The target is a DUF222 domain-containing protein from Streptomyces, and the binder is a 63-residue minibinder.

Target sequence: MTQLGPLADIDRMITTAWERPMAELEATAAQRPVEDALLRSVMRARQALIHADTTARAHQDRLHALTSPGVIASFDLDRITTSANALRVATAEADMAMRAITYLVDSRELADQAGRVSPGRVQAAVARSVPESMRGVEANHDSAALPPPASPHPSPEPPRR
Starting binder sequence, the first working design: MSEKEKYLEALKEQLVRLEDLNKVIDEYEEATGGGGSDLIKSLRAAVEAVRKEVLEEIEALEA

Here is the predicted structure of the unmutated complex.
């Protein structure tokens, strides 16, 4: 219950897709951004969401304060207009960030499922490191320490199925 | 429909969703004058990278 809301849903989506806790993902995106460019983009959008939500709440609170008196002072009309526009912009940015995260995470999830239904594609990636064929992995011993880029699985660790 | 055909259709749907995301980004830029330009550049690059991967997978499946 304490994590109800759009950010909690977004965080659950991200941590489920990467199978890592948010603190680790935040550290990875900050310290090794080139290792997972998609994660870096998702985490940038997450930060934008947090900032936009904070901004939207601040302006919503300001609008509430400015409109709570029974008579709105004329000199406050400009403040109301400014805050309403700021709220609209922040809300639009939050919506964009949420949709961007959702679409990008969904695309990653589909790629992960591709490995289960497209063995030829997985075989091409495994020419790198995935232990679908134990004999192929052993044959790559000389270059196993530094396989070419985009090794989706570091060495043969097919955890449980 | 086979598992391969279901997956191919999902990939094609993802291309539509990526295009929808580009439209959302376009609408945001129009509404705000580009206030999140670093974010927007990052998102467009990610969309393009994912689109390229999806198209490659579709090509592999249809070959």
């Amino acid at each position: 219950m304490t994590q109800l809301g759009p950010l909690a849903d977004i965080d659950r989506m991200i941590t489920t897709a990467w199978e890592r806790p948010m603190a680790e993902l935040e550290a990875t995106a900050a310290q090794r951004p080139v290792e997972d460019a998609l994660l870096r983009s998702v985490m940038r959008a997450r930060q934008a969401l947090i900032h936009a939500d904070t901004t939207a709440r601040a302006h919503q609170d300001r609008l509430h304060a400015l409109t709570s008196p029974g008579v709105i002072a004329s000199f406050d009309l400009d403040r109301i207009t400014t805050s309403a526009n700021a709220l609209r912009v922040a809300t639009a940015e939050a919506d964009m960030a949420m949709r961007a995260i959702t679409y990008l995470v969904d695309s990653r999830e589909l790629a992960d499922q591709a490995g289960r239904v497209s063995p030829g594609r997985v075989q091409a990636a495994v020419a790198r490191s995935v232990p679908e064929s134990m004999r192929g992995v052993e044959a790559n011993h000389d270059s196993a320490a530094l396989p070419p880029p985009a090794s989706p699985h570091p060495s043969p660790e097919p955890p449980r199925r | 429909m086979s598992e391969k055909e279901k997956y191919l259709e999902a990939l094609k749907e993802q291309l539509v969703r990526l295009e929808d995301l580009n439209k959302v980004i376009d609408e945001y830029e129009e509404a705000t004058g580009g206030g999140g330009s670093d974010l927007i550049k990052s998102l467009r690059a990610a969309v393009e990278a994912v689109r390229k991967e999806v198209l490659e997978e579709i090509e592999a499946l249809e070959a």

The structures here, and the direction in which each substitution moved binding, were computed; no experiment has confirmed them.

## Y7F and L21W

This mutant changed two positions on the binder's helix 1, and together the substitutions were predicted to be strongly damaging. The working design stayed as it was. In it, binder Y7 lay against A114 and V117 of the target, while binder L21 sat further along the helix against R99, A100 and Y103. With F7 and W21 in place, the model no longer settled on a reliable placement for the binder, so no new contacts could be read. Tryptophan is much larger than leucine and may have been too big for the space at position 21, but the pair was not separated.

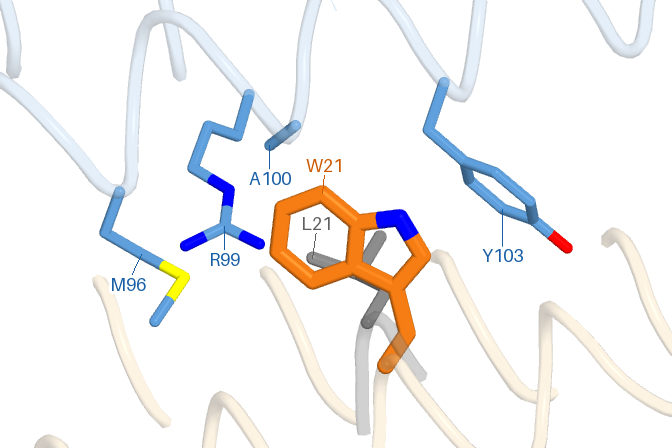
Close-up of L21W, with the old side chain in gray, the new one in orange and target residues M96, R99, A100 and Y103 in blue. Only one of the repeated predictions is pictured each time, with dashes for its possible hydrogen bonds; only those that persist from model to model count as bonds in the text.

## L18Y and Y28F

Two more helix 1 positions were changed, and the result was predicted to be severely harmful, so neither substitution was kept. Binder L18 had made only slight contact with the target's S107. Binder Y28 was more involved, resting against A92, E93 and M96. The mutant gave no dependable bound structure. Y28F keeps the aromatic ring and removes only a hydroxyl, and no hydrogen bond from that hydroxyl had been seen. The known contacts therefore do not explain the size of the loss, nor which substitution caused it.

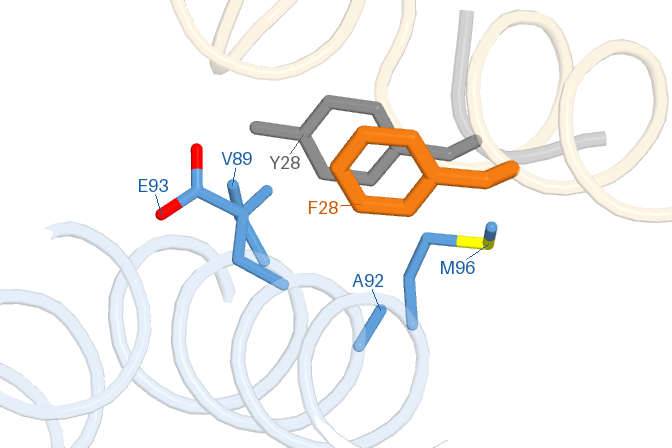
Close-up of Y28F beside target residues V89, A92, E93 and M96.

## S42Y

Made alone, this substitution on helix 2 was predicted to be highly damaging, and S42 remained in the working design. The serine had formed a hydrogen bond with the target's S41. With tyrosine there, the predicted complex lost its definition, and the fate of that bond is unknown. Tyrosine is far bulkier than serine, so crowding is a reasonable inference. Because nothing else was changed, the loss can be assigned to this position.

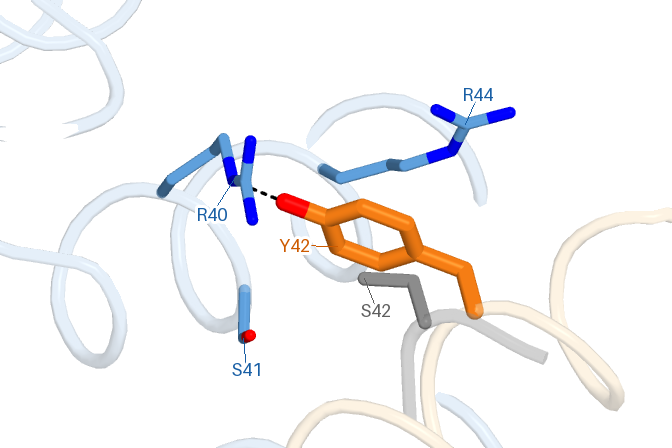
Close-up of S42Y beside target residues R40, S41 and R44.

## A46K and E57V

Both positions lie on helix 2, with 57 near its far end. The pair was predicted to be very harmful and was not carried forward. Binder A46 had touched the target's L104, and binder E57 had lain against R121. Neither contact could be followed into the mutant, whose placement on the target was uncertain. Lysine puts a long, charged side chain where a small nonpolar one had met a leucine, which may have been unfavorable. The contribution of E57V cannot be separated from it.

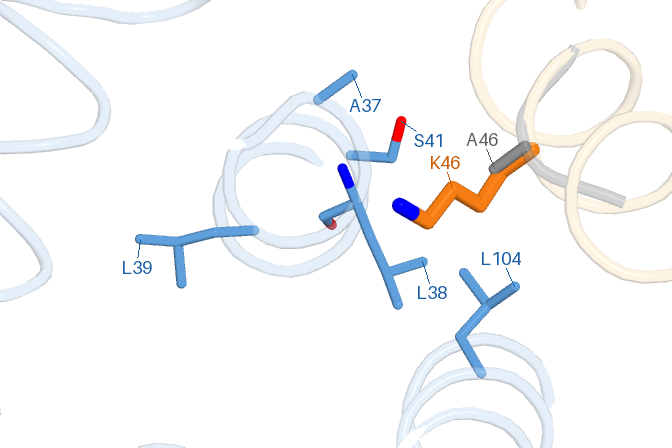
Close-up of A46K, laid onto the earlier design's pose, with target residues A37, L38, L39, S41 and L104.

## Y28I and A31W

These substitutions fell near the end of helix 1, and strong damage was predicted for the combination. The working design was unchanged. Y28 had been in contact with the target's A92, E93 and M96, whereas A31 had no lasting contact of its own. The mutant's binding position could not be predicted with any assurance. Isoleucine has neither the ring nor the hydroxyl of tyrosine, so poorer contact at position 28 is a plausible part of the loss. The large tryptophan introduced at 31 could equally have mattered.

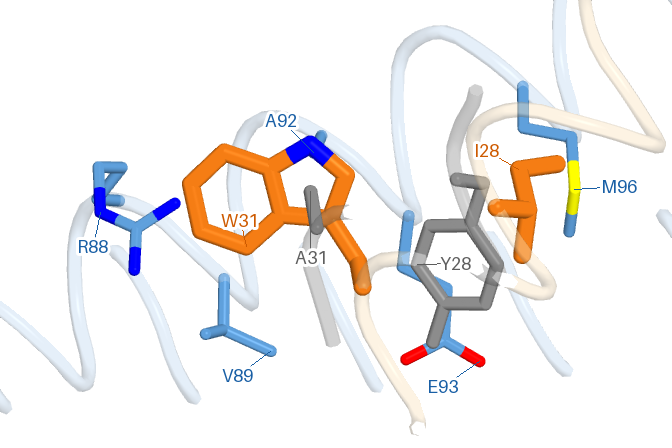
Close-up of Y28I and A31W, laid onto the earlier design's pose, with target residues R88, V89, A92, E93 and M96.

## V24Y and S42Q

One substitution was on each helix, and the mutant was predicted to be far worse than the working design, which was kept. Binder V24 had packed against the target's M96 and R99, and binder S42 had held its hydrogen bond to S41. Once both had changed, the model offered no trustworthy arrangement of the two proteins. Tyrosine is much larger than valine and may have crowded M96 and R99. Glutamine can still form hydrogen bonds, but whether it did so here is unknown.

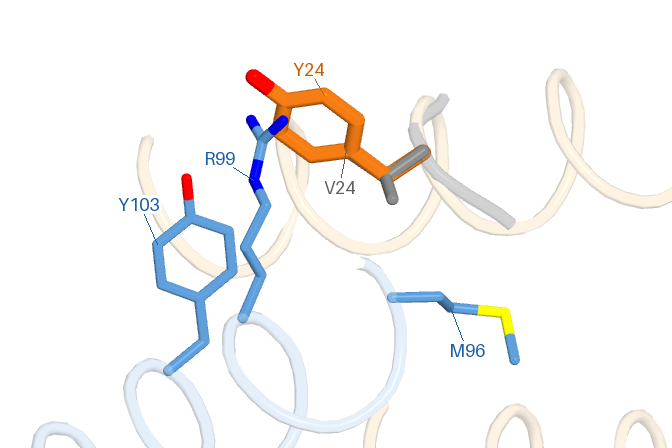
Close-up of V24Y, laid onto the earlier design's pose, with target residues M96, R99 and Y103.

## L39I and L43V

Both substitutions replaced a leucine on helix 2 with another nonpolar residue. Even so, they were predicted to be strongly damaging together, and both leucines stayed. L39 had been packed against the target's R44, A45 and M96, and L43 against M96 and A100. No credible bound pose emerged for the mutant. Valine is slightly smaller than leucine, but isoleucine is the same size, and the earlier contacts alone do not show why such modest changes cost so much.

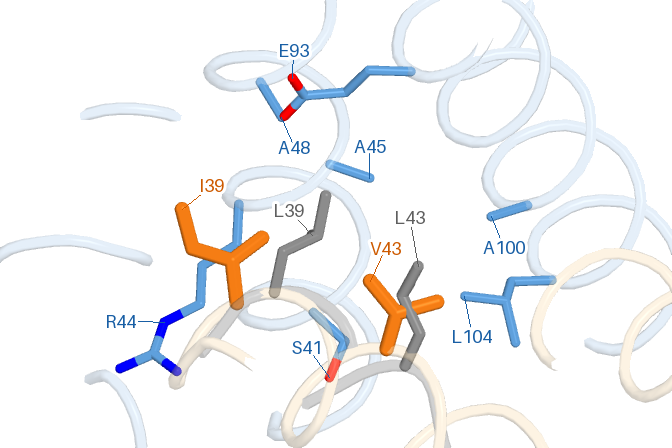
Close-up of L39I and L43V, laid onto the earlier design's pose, with target residues S41, R44, A45, A48, E93, A100 and L104.

## Y7G and L43F

This mutant combined a substitution near the start of helix 1 with one on helix 2. It was predicted to be badly harmful, and the working design carried on without it. Y7 had rested on A114 and V117 of the target, and L43 on M96 and A100. The model could not place the altered binder consistently. Glycine has no side chain with which to replace the tyrosine's contacts, and this probably contributed. Phenylalanine at 43 is bulkier than leucine, but its separate effect was not tested.

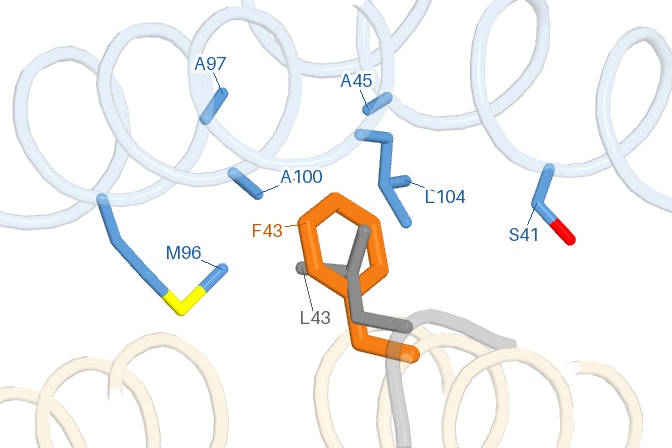
Close-up of L43F beside target residues S41, A45, M96, A97, A100 and L104.

## Y7W and V24F

Two larger aromatic residues were placed on helix 1, and a severe loss was predicted, so the substitutions were dropped. Before the change, Y7 was against the target's A114 and V117, and V24 was against M96 and R99. Afterwards, the modelled complex was too uncertain to interpret. Both new side chains are bigger than the ones they replaced, so one or both may have failed to fit. The combination does not reveal which.

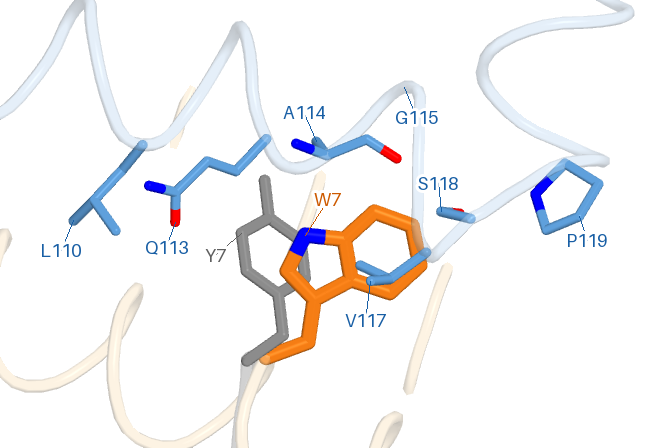
Close-up of Y7W, laid onto the earlier design's pose, with target residues L110, Q113, A114, G115, V117, S118 and P119.

## G36N

This single substitution, in the loop joining the two helices, was predicted to be highly advantageous, and N36 entered the working design. Glycine at this position had made no lasting contact with the target. Asparagine formed a hydrogen bond with the target's E93, and the backbone of binder A31 gained one with R88. A polar amide is well suited to an acidic neighbor, which probably explains part of the benefit. As the only substitution made, G36N can be credited with the predicted gain.

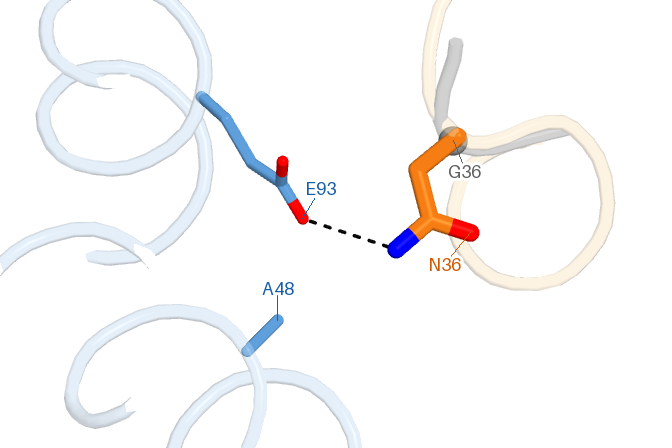
Close-up of G36N, with the old binder laid onto the new pose, beside target residues A48 and E93.

## L21I

Again only one position was changed, and the substitution was predicted to be harmful. L21 was retained. In the working design, this helix 1 leucine touched the target's A100, Y103 and L104, and isoleucine touched the same three residues. The binder had shifted, however. R17 lost its packing on Y103 and A46 lost its contact with L104, while N36 gained packing on E93. Isoleucine matches leucine in size and polarity, so the direct contacts do not account for the loss; the weakened contacts nearby may be part of it.

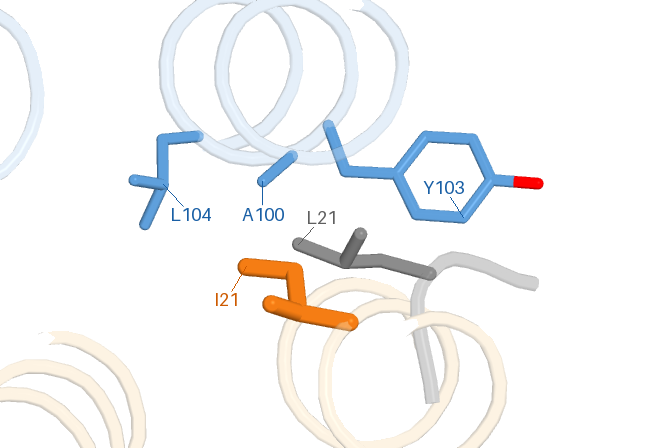
Close-up of L21I beside target residues A100, Y103 and L104.

## N36V and V54M

With one substitution in the loop and one on helix 2, this mutant was predicted to be tolerated, performing about as well as the working design. It offered no advantage, so N36 and V54 were kept. V36 had no lasting target contact, and the hydrogen bond to E93 was gone. So were the A31 backbone bond to R88, the T32 packing on V89 and the S42 hydrogen bond to S41. In return, M54 reached the target's S107, and the shifted binder let Q14 pack on Y103 and form hydrogen bonds with it. These new contacts may have offset the losses.

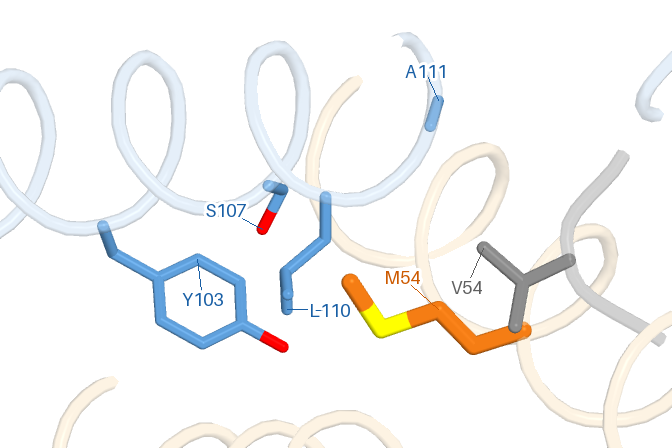
Close-up of V54M beside target residues Y103, S107, L110 and A111.

## R17K and S42E

A like-for-like change on helix 1 was joined by a new acidic residue on helix 2. Together they were predicted to be helpful, and both were carried forward. K17 kept what R17 had: packing on the target's Y103 and a salt bridge with D106. At position 42, serine had bonded to S41 and packed on R44. Glutamate kept those contacts and added salt bridges with R40 and R44, along with packing on S41. Negative charge beside two arginines is a likely source of the gain, although the two substitutions were never tested apart.

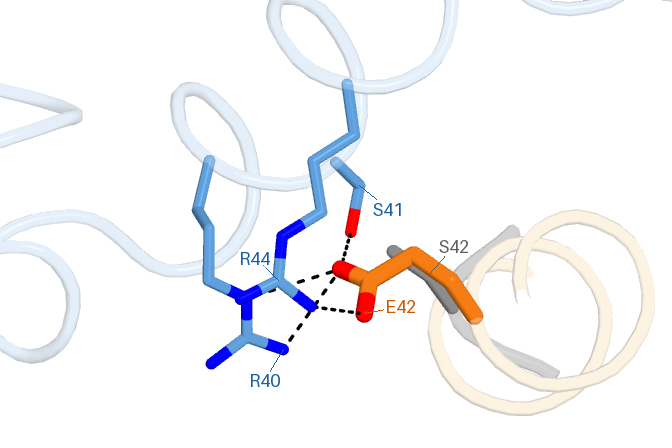
Close-up of S42E beside target residues R40, S41 and R44.

## A10L and E57K

This pair, one on each helix, was also predicted to be advantageous, and the working design took up both substitutions. A10 had scarcely met the target's L110, whereas L10 packed on Q113 and A114. E57 had held R121 through packing and a salt bridge, and K57 made no lasting contact. The binder also shifted: Y7 exchanged L110 for P119, E13 gained L110, and Q14's side chain bonded to the backbone of S107, while L11 lost L110 and A46 lost L104. The larger nonpolar side chain at 10 probably helped, but its effect was not isolated.

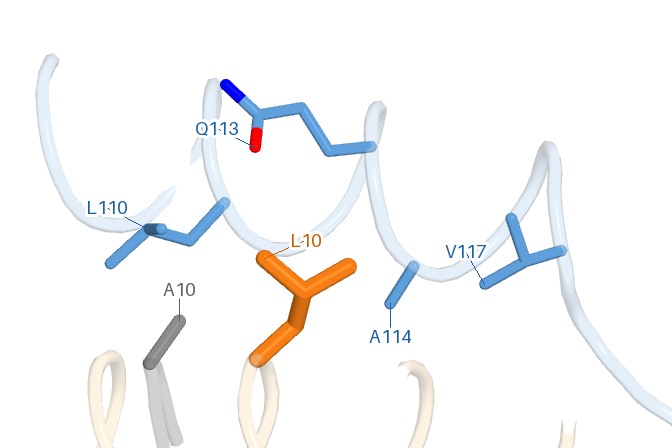
Close-up of A10L beside target residues L110, Q113, A114 and V117.

## L39G and L43I

Two helix 2 leucines were changed at once, and the mutant was predicted to be harmful. Both leucines were kept. L39 had packed on the target's A45 and M96, and glycine left that position without a lasting contact. I43 exchanged M96 and A100 for R44 and A45. As the binder moved, I25 and I40 gained packing on M96 and E27 formed a salt bridge with R99, but Q14 lost its bond to the S107 backbone and E42 lost its contacts with S41. Removing the whole side chain at 39 is a likely cost, though the pair leaves its share unknown.

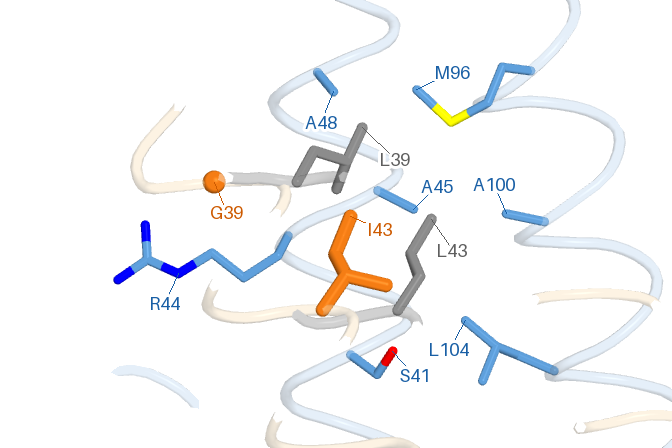
Close-up of L43I and L39G beside target residues S41, R44, A45, A48, M96, A100 and L104.

## Q14L and E42I

Here a polar residue on helix 1 and a charged one on helix 2 both became nonpolar. The outcome was predicted to be damaging, and neither substitution was adopted. Q14 had formed hydrogen bonds with S107 of the target, including its backbone, and had packed on S107, L110 and A111. L14 kept only the packing on S107 and L110. I42 still packed on S41 and R44, but the hydrogen bond to S41 and the salt bridges with R40 and R44 were lost. Losing these polar and charged interactions probably explains the decline, without showing which position mattered more.

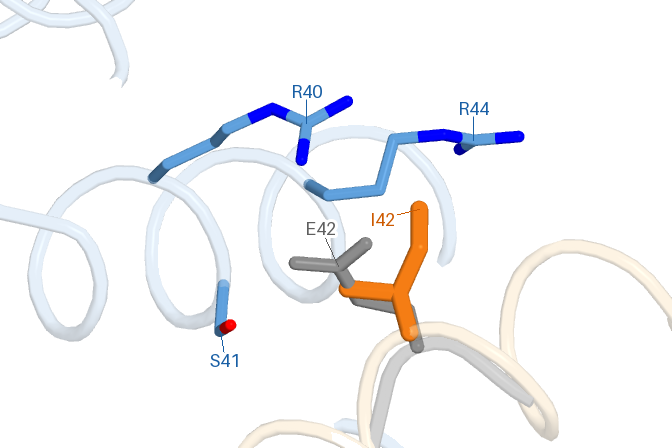
Close-up of E42I beside target residues R40, S41 and R44.

## L21E

Changed by itself, this helix 1 position was predicted to be harmful with glutamate, and the leucine stayed. L21 had packed on A100, Y103 and L104 of the target; E21 kept the first two and lost L104. The binder shifted as well. L10 lost Q113 and A114, and Y7 gave up P119 for L110 and Q113, while E3 gained V117. A charged side chain is a poor match for the nonpolar surroundings of A100 and L104, which may be why the substitution was unfavorable.

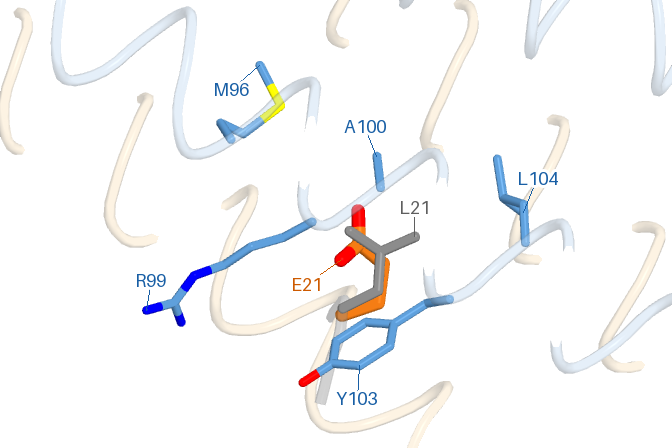
Close-up of L21E beside target residues M96, R99, A100, Y103 and L104.

The overall best was the working design reached with A10L and E57K, which also carried G36N, R17K and S42E. It was predicted to be far better than the starting design.

Final binder sequence: MSEKEKYLELLKEQLVKLEDLNKVIDEYEEATGGGNSDLIKELRAAVEAVRKEVLEKIEALEA

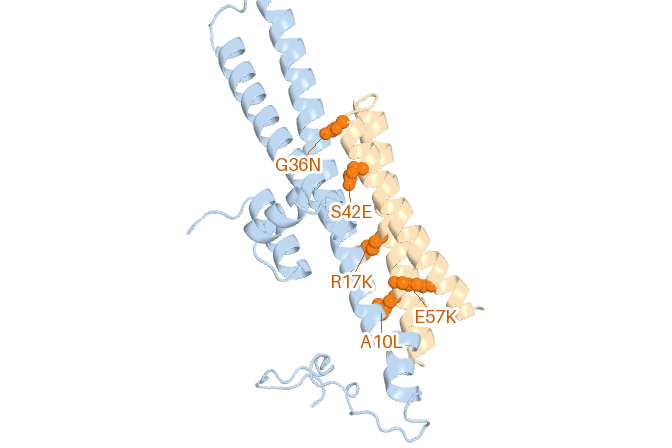
The whole final complex, with the target in pale blue, the binder in pale orange and the side chains that differ from the start as orange spheres.

## What this target wants from a binder

The predictions favor a nonpolar center with polar and charged contacts around it. The firmest lesson there concerns position 21, which should stay leucine against the target's A100, Y103 and L104. Isoleucine and glutamate were each harmful alone, and tryptophan failed as part of a pair.

Leucines at 39 and 43, valine at 24 and tyrosines at 7 and 28 also appear worth keeping. Every replacement tried at these positions was in an unfavorable mutant, but always alongside another substitution, so the evidence for each is weaker. Leucine at 10 is a promising addition near Q113 and A114, with the same reservation.

Around this center, charge and polarity should match the target. Position 42 faces R40 and R44 and seems to want glutamate. Tyrosine there was strongly damaging by itself, while glutamine and isoleucine appeared in losing pairs. Position 17 wants a positive charge for D106, and either arginine or lysine can supply it. Glutamine at 14 suits S107, although its replacement was tested only together with a change at 42.

In the loop, asparagine at 36 was clearly favored over glycine, with a hydrogen bond to E93. Valine was tolerated there when V54M was also present, so asparagine may not be the only workable choice. Contact with R121 through position 57 looks dispensable, since the mutant that lost it still improved.

The predictions advise against bulky replacements at 24 and 42, charge at 21, and loss of the side chains at 7 and 39. Lysine at 46 is also best avoided, though less certainly. Many of the severe losses came before N36 was introduced, and those substitutions could behave differently in the final design.